The binder covers a largely helical, hydrophobic surface and its adjoining loops on the target, a fungal subunit of the SCF E3 ubiquitin ligase complex. It is a 93-residue minibinder that meets this surface with helices 2 and 3. All structures and outcomes here are computed predictions, not laboratory measurements.

Target sequence: MSSVHLLSSDNETFTVEKDVAERSVLIKNMLEDVGESDAPIPLPNVTAKILRKVIEWCEQHKNDPVVQDEQERRNTDIDEWDQKYMEVDQETLFDIILAANYLDIKPLLDVGCKTVANMIKGKSAEEIRRTFNITNDFTPEEEAQIKKENEWAEDR

Starting binder sequence: SEEEELVKAISRFKKLIRKYDNPILKALYEAAKEIAKEIDEDEAEEYVRELKKLAKKYSDELSEEELEEIIEALKDFIKALIRFLKRLRRRRR

Predicted starting complex, target first:
Amino acid sequence: MSSVHLLSSDNETFTVEKDVAERSVLIKNMLEDVGESDAPIPLPNVTAKILRKVIEWCEQHKNDPVVQDEQERRNTDIDEWDQKYMEVDQETLFDIILAANYLDIKPLLDVGCKTVANMIKGKSAEEIRRTFNITNDFTPEEEAQIKKENEWAEDR
Amino acid sequence: SEEEELVKAISRFKKLIRKYDNPILKALYEAAKEIAKEIDEDEAEEYVRELKKLAKKYSDELSEEELEEIIEALKDFIKALIRFLKRLRRRRR
């Protein structure tokens, strides 16, 4: 089984089986265009931390059938392993989403996007704001409400 | 019809996903589908504001103008989906 060498944006080298690496359509296309080489494939947009998470996912799913129907792929529930895999902090979750898009790993991207949706499911708008720790960007309506509350509190 | 309006809204938003090639938009699409199942149409604006803030936090490559285009499409999608789901729930059987 041939191996592929990947170089993270922060200069860490990973050696992975070819069938694992080719779960990334980006990497697969590069290997087809250039051929096999001992030189590492640079991934300038993926840190070692995130690349390790991506490789872990690809190793677990390397034997998954390729689902060509986008609708069928999007309708697939997140399995138990993927749920545990996505038990990460929000920064890491969004970094995985960005990496999956960059590397063109559509099933991983789907799992990531569904994970975000599950974090939102059943929550009020206020709970969503708290969940994602959104600060410093007030809408005009929010600014108006803050002014009303301040005025009311002063007259009390 | 509600089906036709939903198809238009989905098509419009999927075009924006392709145009900007930004995975946060895909996450917003999935979130919107979950939100539409649980809210009324008049609540949509409040939720869309929070989704806009999420997009700004995790996607700093979009201009304010681009983000407004995306958010208007998202609002239309959520409202169309709410209307469609209400129609399905009112069907007998």

The first candidate carries E38D in binder helix 2, where E38 hydrogen-bonds to the backbone of target G122. Predicted affinity is maintained, and the starting design stays. The shorter D38 only grazes G122, which suggests that this hydrogen bond contributes little.

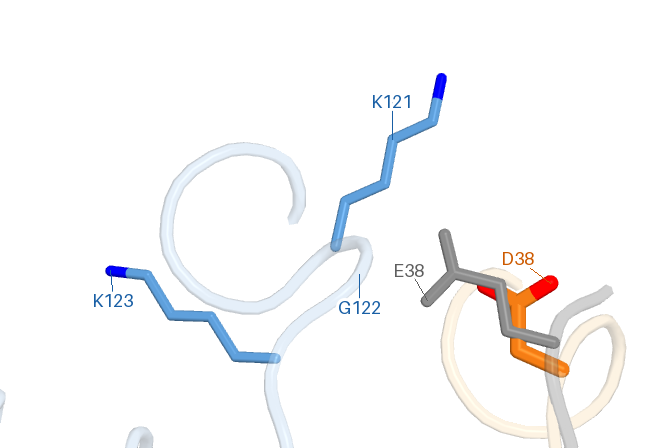
E38D beside target K121, G122 and K123, with the old side chain gray, the new one orange and target residues blue. Throughout, dashed lines are the polar contacts of just the one model drawn; the text goes by what most predictions agree on, which may be fewer bonds.

The next candidate pairs D21T with K56T. Binder D21, in a loop, brushes target N101, while K56 in helix 3 has no lasting target contact. The pair is predicted to be strongly detrimental and is dropped. T21 still brushes N101 and T56 remains unengaged, but binder K53 loses target I134, and binder K57 loses its hydrogen bond to the target N133 backbone. That edge of the interface may loosen, though neither substitution can be blamed alone.

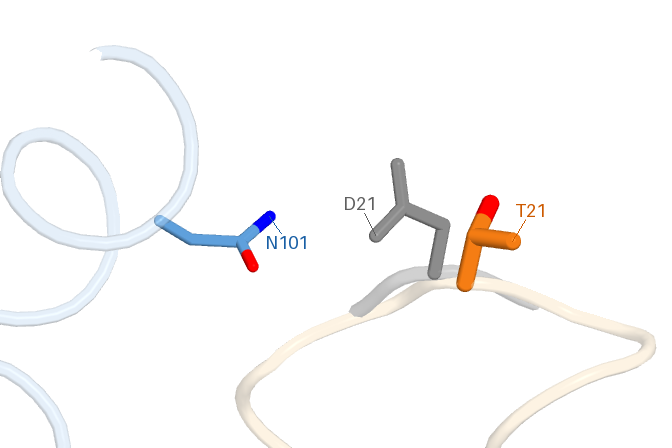
D21T beside target N101.

Helix 3 is altered by D42E and Y58R. Binder D42 makes no stable contact, and Y58 rests against target F94. The modelled grip tightens, and this becomes the best design so far. R58 keeps the F94 contact and adds a salt bridge to target E91, while E42 stays unengaged. Arginine can offer an aliphatic stem to the ring and a positive tip to the acid, making it the likelier source of the gain, although it is not tested alone.

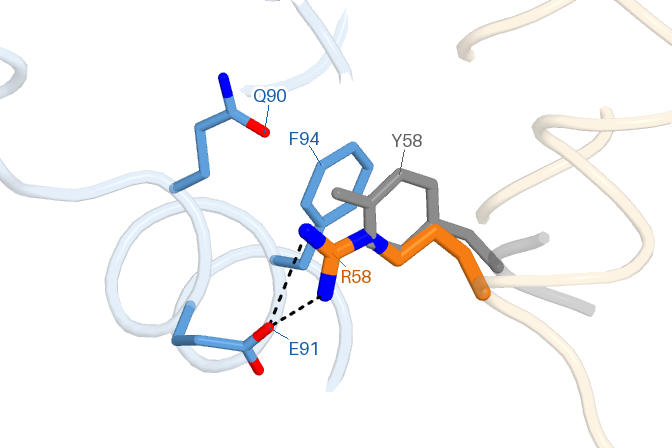
Y58R with target Q90, E91 and F94.

E50V replaces a helix 3 glutamate that lies against target A125 and R129. The computed call is a gain, and V50 is carried forward with E42 and R58. Valine keeps both contacts and adds target I128, while binder E34 now meets target K121. A compact, branched hydrophobic side chain probably suits the nonpolar A125 and I128 better than a carboxylate does.

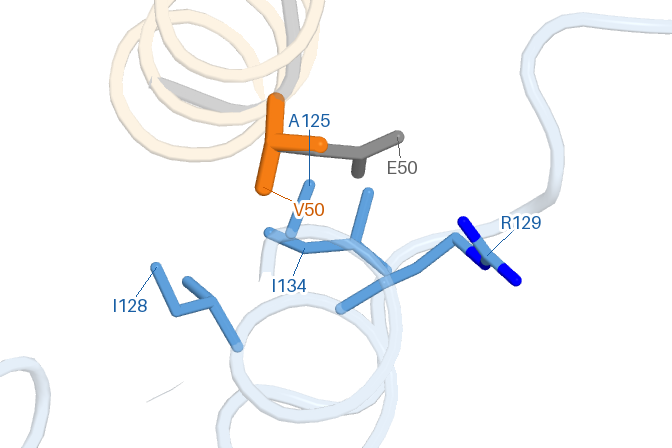
E50V among target A125, I128, R129 and I134.

Next door, R49Q changes a binder residue with no consistent target partner. Predicted affinity matches that of the best design so far, so R49 stays. Q49 touches target F138, but this contact is apparently too peripheral to matter.

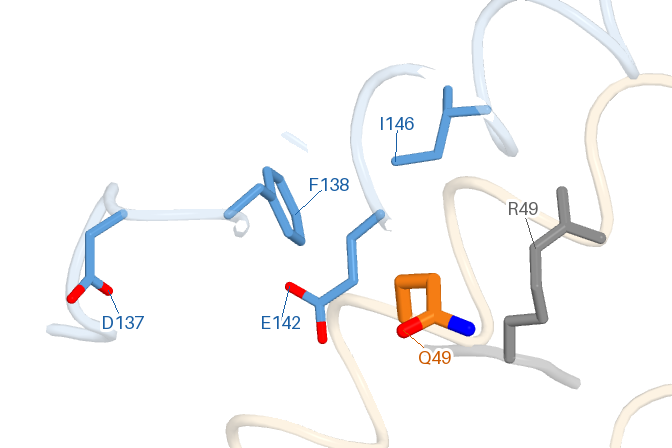
R49Q with target D137, F138, E142 and I146.

In helix 2, K26H replaces a lysine that leans on target L109 and sits near the like charge of target R74. The substitution is predicted to be neutral and is not kept. H26 retains L109, reaches target C113 and hydrogen-bonds to R74. These contacts look favorable and leave the unchanged outcome unexplained.

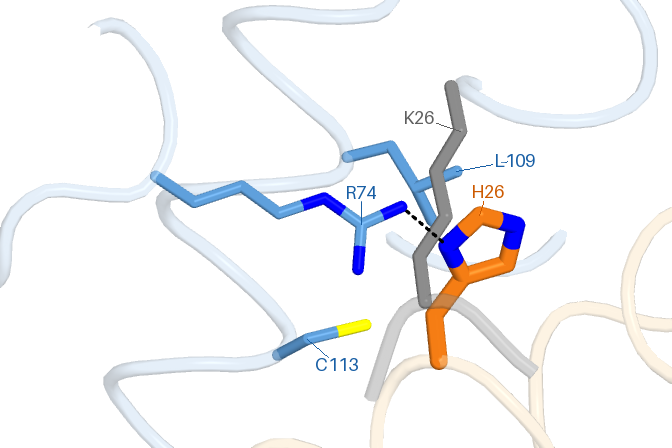
K26H with target R74, L109 and C113.

The binder next takes P23A and K53E together. P23 in helix 2 nestles against target I97, L98 and N101, and K53 in helix 3 touches target I134. The modelled grip loosens, and the pair is set aside. A23 keeps the same partners, and E53 holds I134 while forming a salt bridge to target R129. Binder K26 gains a hydrogen bond to N101, and binder E34 loses target K121. Proline's rigid ring may fit its patch better than a methyl group, but this candidate cannot separate the two substitutions.

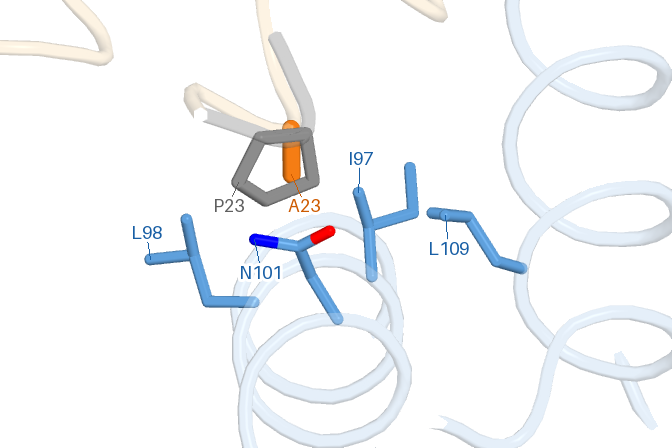
P23A among target I97, L98, N101 and L109.

E66I lies in binder helix 4, where the glutamate has no regular contact with the target. The computed call is no change, and E66 remains. I66 is likewise unengaged, and a new salt bridge between binder K26 and target D110 brings no evident benefit.

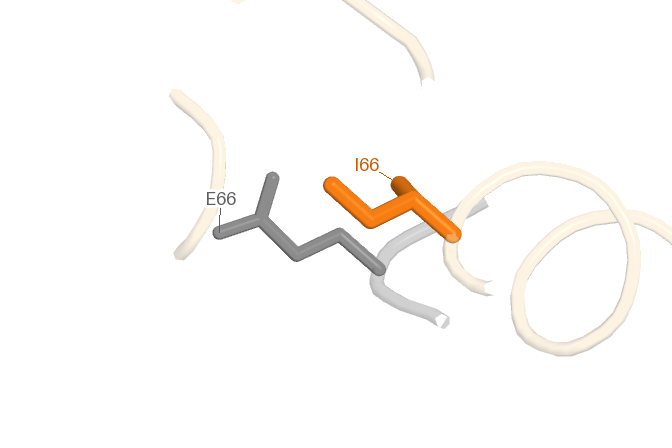
E66I, with no target residue near enough to draw.

Another candidate combines K26H and K53E, replacing the lysines that touch target L109 and I134, respectively. Expected affinity holds level, and both lysines stay. H26 contacts target L109, D110 and C113, with a hydrogen bond to D110. E53 again touches I134 and pairs with target R129, and binder E34 again loses target K121. Since K26H is neutral alone, K53E appears tolerated, which points indirectly to P23A as the cause of the earlier loss.

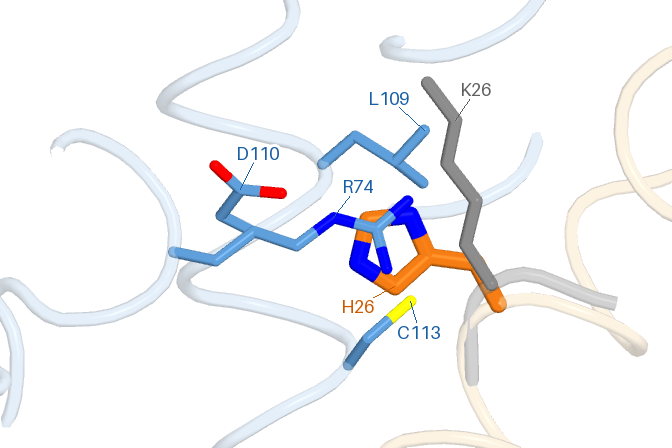
K26H with target R74, L109, D110 and C113.

D21T returns alongside Y47H. Binder D21 skims target N101, while Y47 in helix 3 hydrogen-bonds to the target K123 backbone and lies across target S124, A125 and I128. The combination is predicted to be highly detrimental and is discarded. T21 still skims N101. H47 hydrogen-bonds to the K123 and A125 backbones and touches S124 and A125, but no longer reaches I128. Binder E38 loses its bond to target G122, while binder R49 picks up target F138. The smaller, more polar ring may sacrifice useful hydrophobic coverage. However, D21T has now appeared in two large losses and could also be responsible.

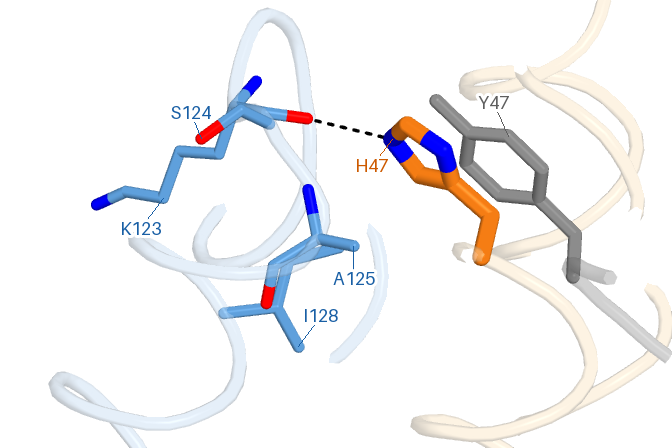
Y47H against target K123, S124, A125 and I128.

Helix 2 is altered by A27F, at an alanine that sits against target C113 and V116. The predicted grip becomes far looser, so A27 stays. F27 contacts target V116 and I120, and the whole binder shifts, separating binder P23 from target I97 and binder E34 from target K121. The phenyl ring probably cannot fit where the helices approach closely, so it displaces the binder despite being hydrophobic.

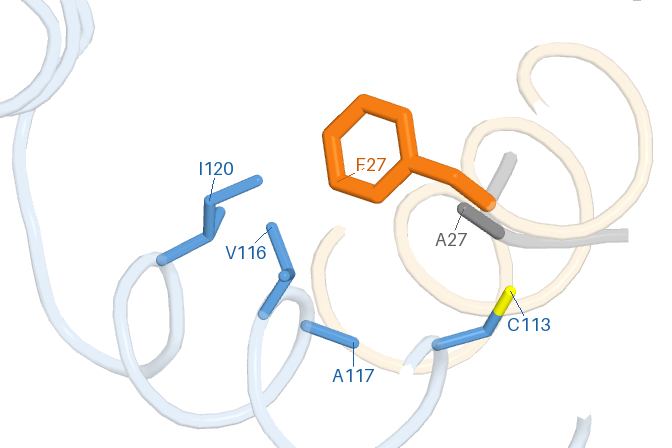
A27F facing target C113, V116, A117 and I120.

R49K exchanges one positive side chain for another at a helix 3 position without a stable target contact. The modelled call is no change, and arginine is retained. K49 finds no lasting partner either. With glutamine also neutral, this position seems to contribute little.

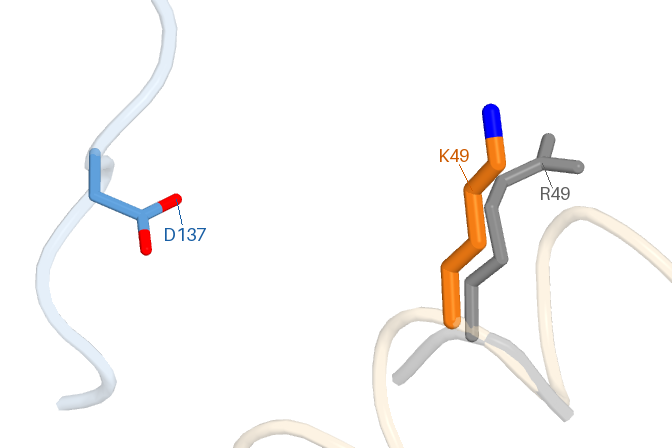
R49K near target D137.

E30N shortens and neutralizes a helix 2 side chain that rests on target C113. Predicted affinity decreases, and E30 is kept. N30 still touches C113, while binder E34 loses target K121. That contact also disappears in a neutral candidate, so it is a weak explanation. Glutamate's length or charge may matter, perhaps because target R74 and K114 are nearby.

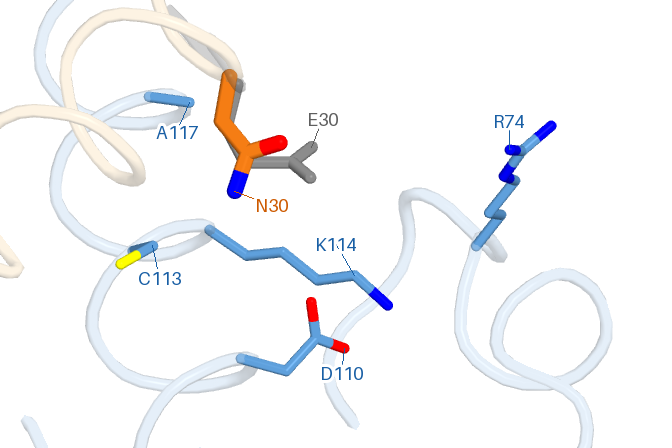
E30N with target R74, D110, C113, K114 and A117.

E46Q removes the charge from a helix 3 residue touching target A125. It is predicted to be detrimental relative to the best design so far and is not adopted. Q46 touches A125 too, so the contacts do not explain the loss. The side chains are similar in size, which suggests a role for the negative charge.

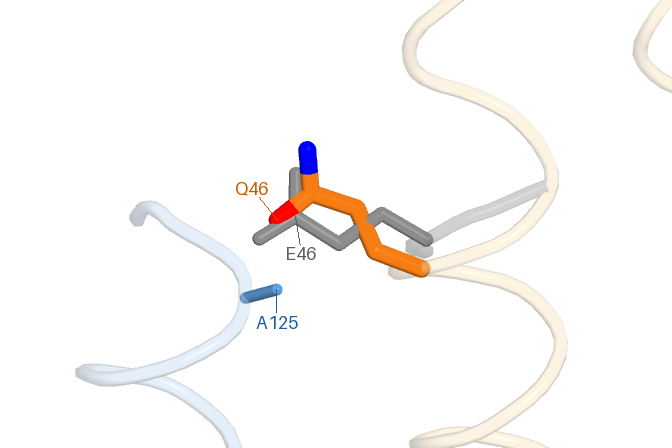
E46Q beside target A125.

The binder is altered by I35S and E38A in helix 2. I35 presses against target I120, and E38 hydrogen-bonds to the target G122 backbone. The computed grip loosens greatly, and neither substitution is kept. The binder can no longer be placed reliably on the target, so new contacts cannot be described. Because E38D gives up the hydrogen bond without evident cost, replacing hydrophobic I35 with a small polar serine is the likelier cause, though it is not isolated.

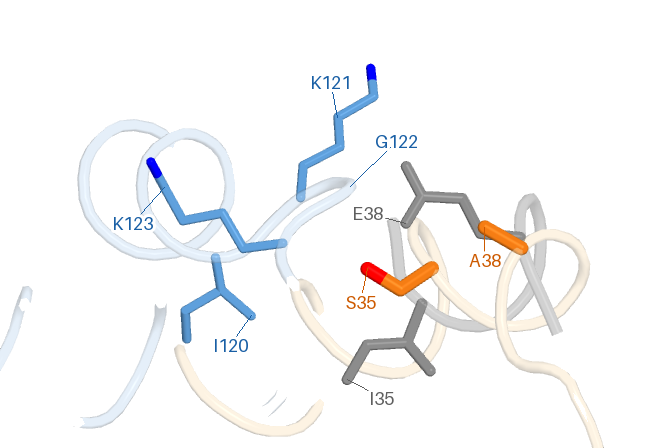
I35S and E38A with target I120, K121, G122 and K123.

The best design overall carries D42E, E50V and Y58R. It is predicted to bind far better than the starting design, and its interface is modelled with confidence.

Final binder sequence: SEEEELVKAISRFKKLIRKYDNPILKALYEAAKEIAKEIDEEEAEEYVRVLKKLAKKRSDELSEEELEEIIEALKDFIKALIRFLKRLRRRRR

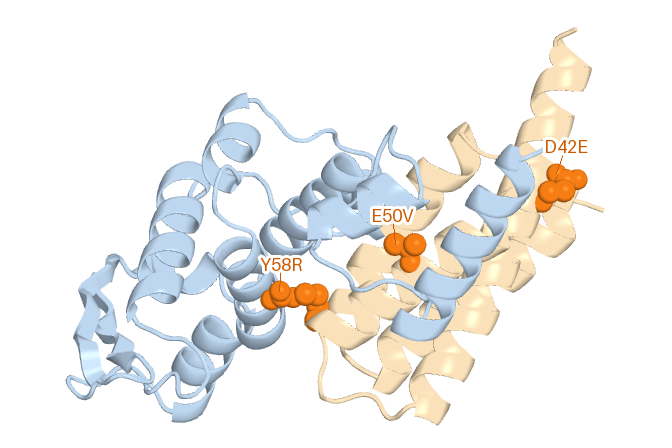
The whole final complex, with the target pale blue, the binder pale orange and the side chains changed by D42E, E50V and Y58R as orange spheres.

Against this target, the predictions favor closely fitted nonpolar side chains along two binder helices. On helix 2, that means a small residue at 27 against target C113 and V116, probably proline at 23 against target I97 and L98, and probably a hydrophobic residue at 35 against target I120. On helix 3, they favor valine over glutamate at 50, and possibly a large aromatic ring at 47, both covering target A125 and I128. Binder L54 against target F132 and binder K57 bonded to the target backbone extend this face, but neither is varied.

Around that core, the predictions favor glutamates at binder positions 30 and 46 and, in the company of E42, an arginine at 58 that reaches both F94 and E91 of the target. Binder positions 26, 38, 49 and 66 tolerate the single substitutions tried, and extra polar contacts at 26 or 53 bring no predicted gain. The changes to avoid are bulk at 27, amides in place of the glutamates at 30 and 46, I35S together with E38A, and, less certainly, P23A and D21T.